Fitting a minibinder to a Microbacterium AIG2-like protein

The surface this binder covers is made mostly of helices, with contributions from strands and loops, and it mixes charged side chains with aliphatic and aromatic ones. It belongs to a gamma-glutamylcyclotransferase AIG2-like domain-containing protein from Microbacterium.

The target sequence: MADSGENLVFSYGTLLDADVQRAVFGRALDGDDDVLVGYTIDYIDVPDPRVFELSGKSVHPIIRPTASPLDKVVGKVLTLTDEELEAGDDYELSMYRRASVTLASGRTAWVYISTPEGDLRDSAD

The starting design, a 64-residue minibinder with three helices: PPTRREAVEIGMRIIERYRKYLSPEIYRRFEAELKELYRTESAKEILRLAIAVLHYIQYMKRLQ

This is the structural model for those sequences.
Amino acid sequence: MADSGENLVFSYGTLLDADVQRAVFGRALDGDDDVLVGYTIDYIDVPDPRVFELSGKSVHPIIRPTASPLDKVVGKVLTLTDEELEAGDDYELSMYRRASVTLASGRTAWVYISTPEGDLRDSAD
Amino acid sequence: PPTRREAVEIGMRIIERYRKYLSPEIYRRFEAELKELYRTESAKEILRLAIAVLHYIQYMKRLQ
């Protein structure tokens, strides 16, 4: 059985929509309100020709850390099984990785974070 | 996982729920594409479009 474990995921975007939750996880989820302090939401252009052709804009949200404790991202913590976490990863991982953060509530949760393009990780070899 | 019909219905509910953030032309384009994908694509691809449309909507909401 693949329903073991509880995985807390902080979500601020499309995974909060109940229809998306049913499509990705197979059920709607109640979340717990929470806040990620020290981060902001930005939008980046992504290469999706279909979406661009339809709307003139193809974007994806990211969150990034800032130098300001006044920046915050409001969202919800979702409690996912291992299988549900894998399903969320399948829909997020083209541009994101999971990172562990501590939320304003004191809870530790995963969040999907885009790694800025840069040499920091590559230069560590 | 949803069927192809369920995936289209999800996309259609999203564009209707957030219609005020879409120009009439963009709404019609999203609607038409969702229905075309029903004929030609997997449920997963239809859901990818629905999610991308929701990203667009969330972006448009921030501009207001």

Each round alters the best design so far and is compared with it. Every structure and outcome here reflects a computer prediction of the interface, not a laboratory measurement.

After Arg29Asp, the predicted affinity for the target is about the same. On the binder's second helix, either side chain rests against the target's Leu54, a nonpolar neighbor with little reason to prefer one charge. Arg29 stays.

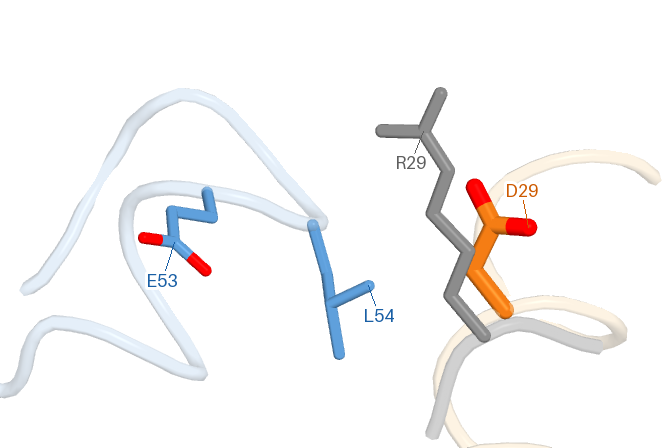
Arg29Asp beside the target's Glu53 and Leu54, with the old side chain in gray, the new one in orange and target residues in blue. These views use one predicted model apiece and draw its polar contacts as dashes; the text counts only contacts that most of the models share.

The Ala52Ser form is predicted to perform on a par with the starting design. Alanine, on the third helix, only grazes the target's Val51, and serine brushes both Val51 and Asp48. The added hydroxyl seems to find no firm partner, and the change is left behind.

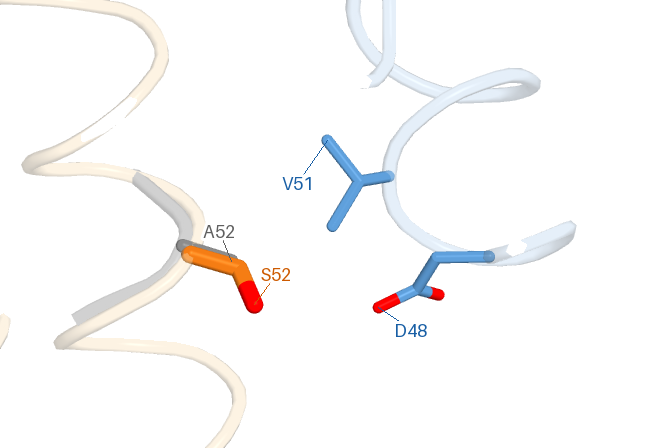
Ala52Ser near the target's Asp48 and Val51.

With Leu49Phe present, the binder's hold is expected to tighten. Leucine on the third helix hardly reaches the target's Val51 and Leu54, whereas phenylalanine settles against both and against Arg50. The broad ring probably fills space that leucine leaves open. Nearby, the binder's Arg29 gains a hydrogen bond to the backbone of the target's Leu54, and its Ala52 meets the target's Asp48. Phe49 is carried forward.

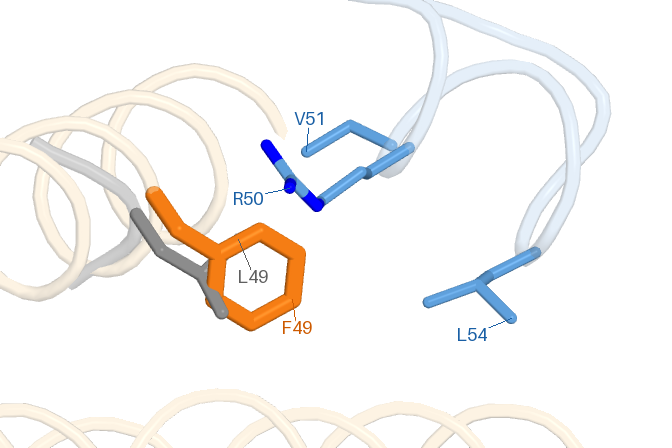
Leu49Phe with the target's Arg50, Val51 and Leu54.

For Ile10Val, the computed verdict on binding is favorable. This first-helix position touches the target's Asp19 with either side chain, so its own contacts don't explain the gain. Elsewhere, the binder's Phe30 reaches the target's Val51, and its Arg48 forms a hydrogen bond to the backbone of the target's Asp90, perhaps through a small shift in seating. Val10 is kept.

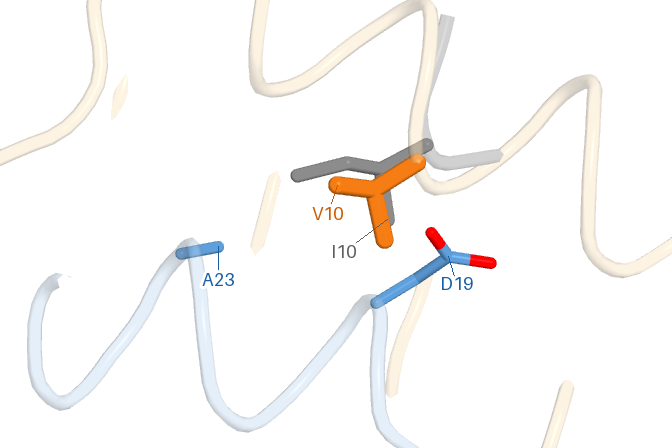
Ile10Val next to the target's Asp19 and Ala23.

The binder next takes Arg62Ala, and what follows is stronger predicted binding. Near the end of the third helix, alanine keeps arginine's contact with the target's Tyr43, suggesting that a long, charged side chain is unnecessary here. The binder's Gln58 gains contact with the target's Gly13, while its Ala52 leaves the target's Asp48. Ala62 joins the best design so far.

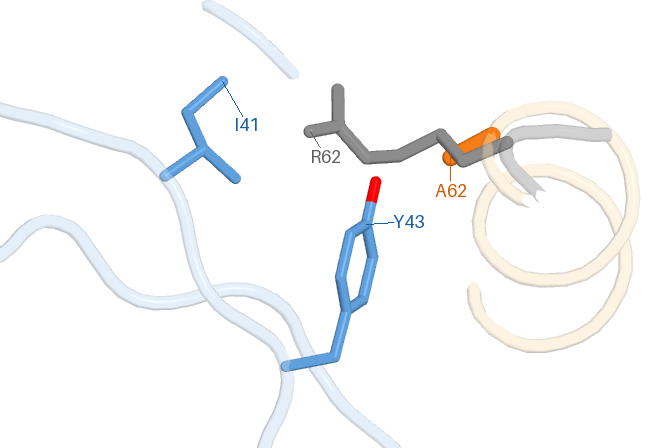
Arg62Ala alongside the target's Ile41 and Tyr43.

After Glu33Lys/His55Pro, the modelled affinity is far lower. On the second helix, Lys33 still touches the target's Leu54 but lacks glutamate's salt bridge to the target's Arg50. The binder's Leu37 and Glu41 also lose that arginine, although its Glu45 picks it up. Pro55 keeps histidine's contacts with the target's Thr14, His60 and Pro61, but proline cannot donate a backbone hydrogen bond and may strain the third helix. Charge repulsion, helix strain or both could be responsible, and neither change is kept.

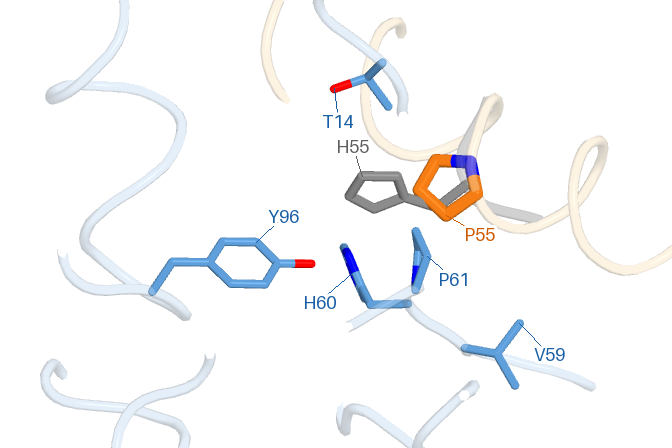
His55Pro among the target's Thr14, Val59, His60, Pro61 and Tyr96.

Against the target, the Leu47Ile form is predicted to do about as well as the best design so far. Both isomers reach from the third helix to the target's Ala23 and Tyr91, so the branching seems to matter little. The binder's Pro2 slips off that alanine at no evident cost. Leu47 stays.

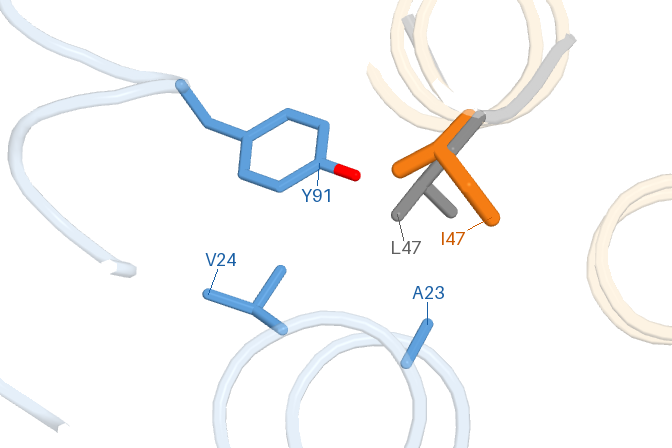
Leu47Ile with the target's Ala23, Val24 and Tyr91.

With Ile51Val in the binder, its hold is expected to loosen. Isoleucine on the third helix spans the target's Thr14, Val20 and Tyr91, and valine, a carbon shorter, no longer reaches Val20. The binder's Lys44 and Leu47 also lose the target's Tyr91, and its Arg48 loses the hydrogen bond to the target's Asp90. The extra bulk may help seat this whole stretch of helix, and Ile51 is retained.

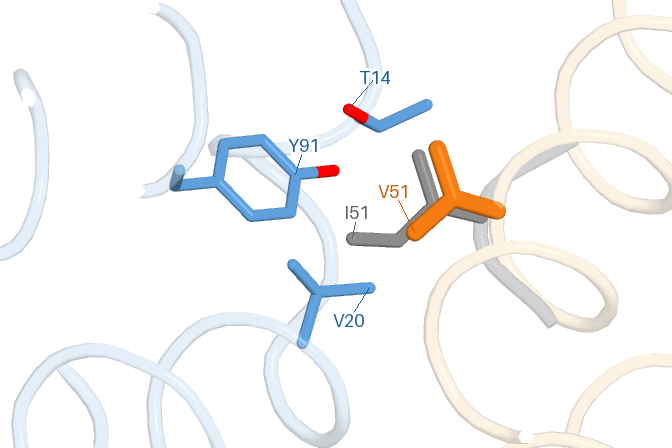
Ile51Val facing the target's Thr14, Val20 and Tyr91.

For Glu33Trp, the predicted effect on binding is unfavorable. Tryptophan lies against the target's Arg50 and Leu54, but the salt bridge is gone, and the binder's Leu37 loses its contact with the arginine. Together with the lysine variant, this suggests that position 33 benefits from a negative charge that bulk cannot replace. Glu33 stays.

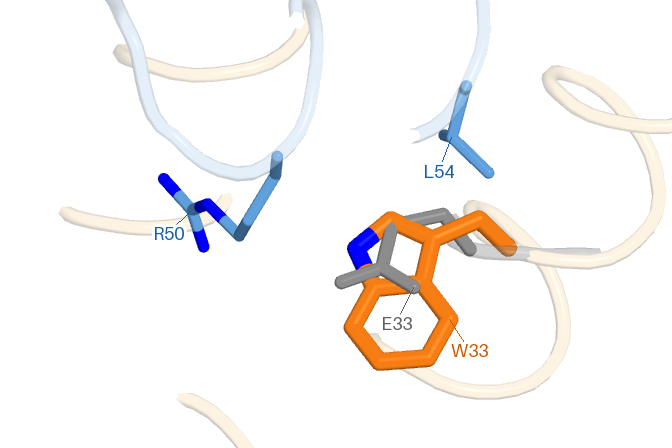
Glu33Trp beside the target's Arg50 and Leu54.

The binder is changed by Ile14Arg/Arg17Asn, and a large drop in predicted binding follows. On the first helix, Ile14 only skims the target's Asp17 and Val20, while Arg17 forms salt bridges with the target's Asp17 and Asp19. The new Arg14 takes over those bridges, and Asn17 makes no lasting contact. Other contacts shift too, with the binder's Ile51 losing the target's Thr14 and its Lys44 and Arg48 leaving the target's Tyr91. Supplying the charge from another position may seat the binder less well, though the two changes cannot be judged separately. Both are dropped.

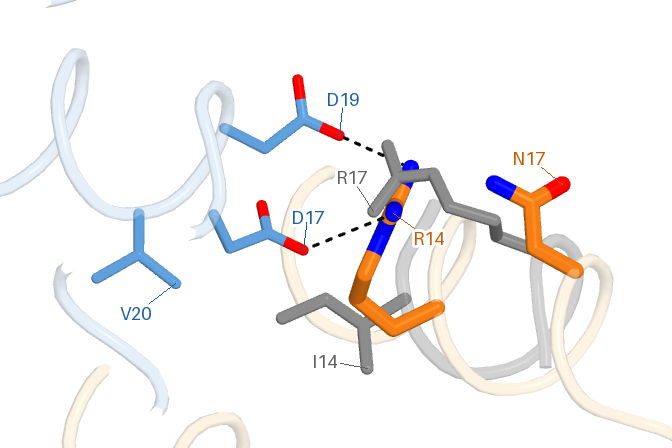
Ile14Arg/Arg17Asn with the target's Asp17, Asp19 and Val20.

After Ile26Val/His55Ala, the computed affinity is higher. On the second helix, Val26 touches the target's Ser55 just as isoleucine does. Ala55 gives up histidine's close fit against the target's Thr14, His60 and Pro61 and makes only glancing contacts. Meanwhile, the binder's Gln58 meets the target's Thr14 and hydrogen bonds to the backbone of the target's Gly13, although the binder's Arg29 loses its hydrogen bond. A smaller residue at 55 may let the glutamine approach, but neither change is tested alone. Both are carried forward.

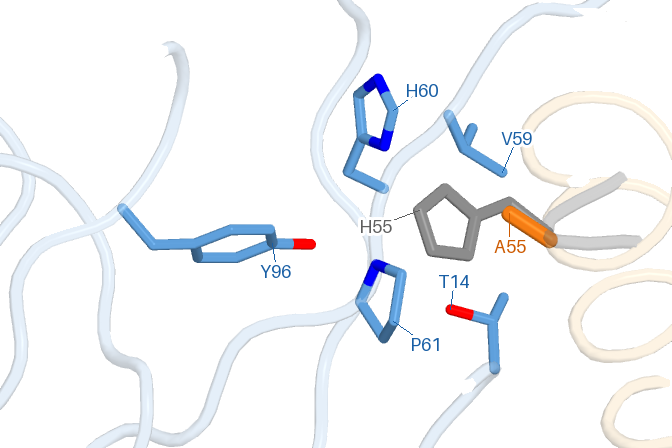
His55Ala among the target's Thr14, Val59, His60, Pro61 and Tyr96.

The binder's Leu54Phe form is predicted to perform far worse than the best design so far. Either side chain on the third helix contacts the target's Thr14 and Asp17. Across the interface, however, the target's Arg50 loses its salt bridges with the binder's Glu33 and Glu41 and its contact with the binder's Leu37. The larger ring may act as a wedge that tilts the binder. Leucine stays.

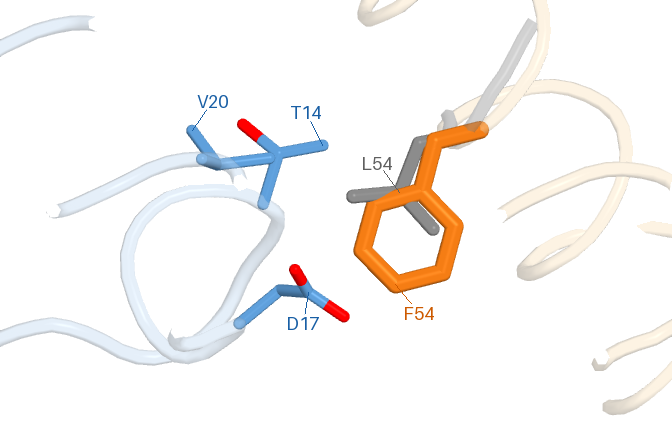
The binder's Leu54Phe near the target's Thr14, Asp17 and Val20.

With Pro2Leu present, the binder's hold is expected to stay about the same. In the opening loop, proline and leucine both offer a nonpolar surface to the target's Ala23. A renewed contact between the binder's Ala52 and the target's Asp48 brings no clear benefit, and Pro2 remains.

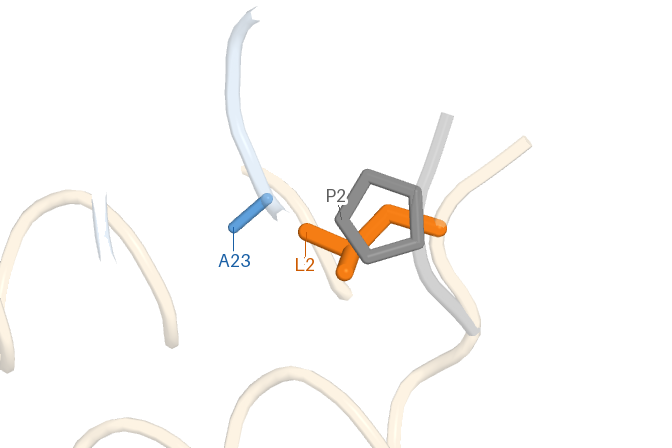
Pro2Leu next to the target's Ala23.

For Arg13Met, the modelled verdict on binding is unfavorable. Arginine on the first helix both lies against the target's Asp19 and forms a salt bridge with it. Methionine preserves the contact but carries no charge, so the missing ion pair is the likely cause. Arg13 is retained.

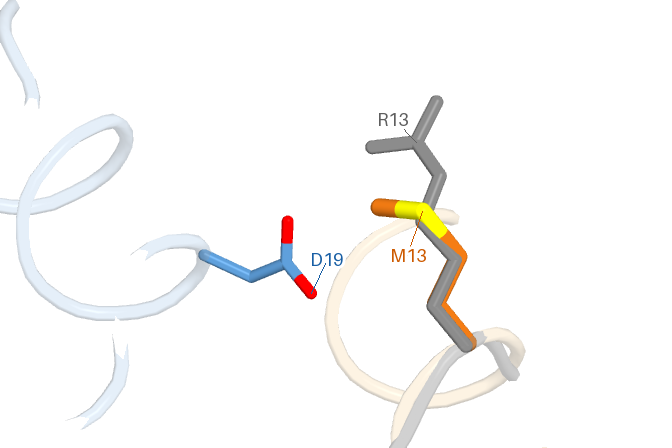
Arg13Met beside the target's Asp19.

The binder takes Leu54His, and predicted binding falls sharply. Histidine keeps leucine's contact with the target's Thr14 but loses Asp17. The binder's Gln58 also comes away from the target's Gly13 and Thr14, giving up its hydrogen bond. Since phenylalanine fares badly too, this spot seems to suit a branched aliphatic side chain better than a flat ring, polar or not. The change is dropped.

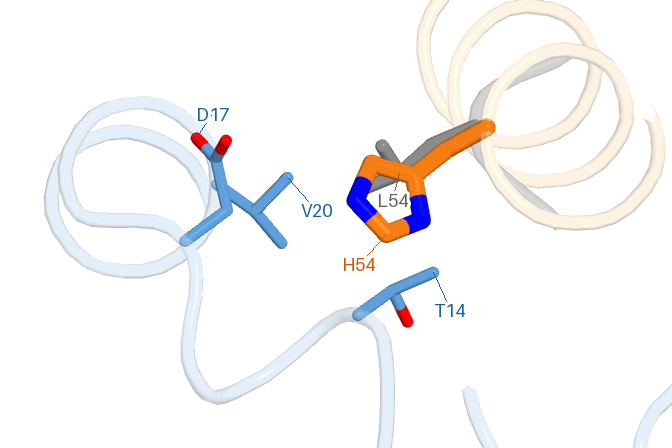
The binder's Leu54His near the target's Thr14, Asp17 and Val20.

After Tyr59Trp, the predicted affinity is about the same. Both aromatic side chains, late in the third helix, rest against the target's Tyr43, Lys57 and Val59. The larger ring finds no new partner, and Tyr59 stays.

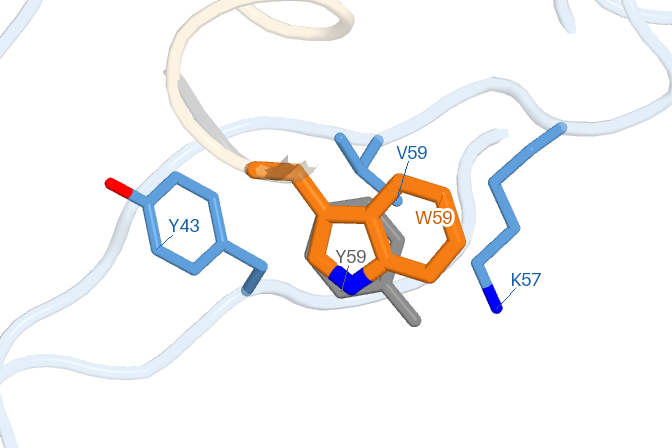
Tyr59Trp with the target's Tyr43, Lys57 and Val59.

The best design overall carries Ile10Val/Ile26Val/Leu49Phe/His55Ala/Arg62Ala. It is predicted to bind far better than the starting design, and its interface is modelled with confidence.

Its sequence: PPTRREAVEVGMRIIERYRKYLSPEVYRRFEAELKELYRTESAKEILRFAIAVLAYIQYMKALQ

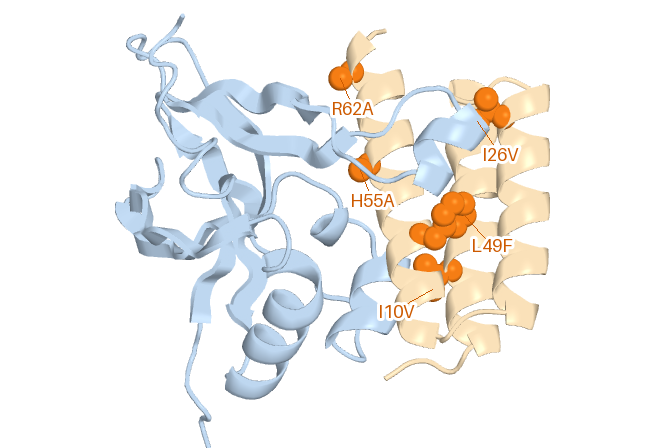
The whole final complex, with the target in pale blue, the binder in pale orange and the side chains that differ from the start as orange spheres.

The predictions favor a binder that matches the target's charges. The binder's Arg13 and Arg17 serve the acidic patch at the target's Asp17 and Asp19, while its Glu33 and Glu41 pair with the target's Arg50. The third helix supplies much of the close fit, with an aromatic ring favored at 49 against the target's Arg50, Val51 and Leu54, and isoleucine at 51 and leucine at 54 around the target's Thr14. Binder position 47 accepts leucine or isoleucine, and 59 accepts tyrosine or tryptophan.

Smaller side chains are favored elsewhere on the binder: valine at 10, alanine at 62, and valine at 26 together with alanine at 55, a combination in which Gln58 hydrogen bonds to the target's backbone. The predictions argue against removing the charge at 13 or 33, shortening 51 or putting a ring at 54. On the less direct evidence of paired changes, they also discourage moving the arginine from 17 to 14 and placing a proline at 55.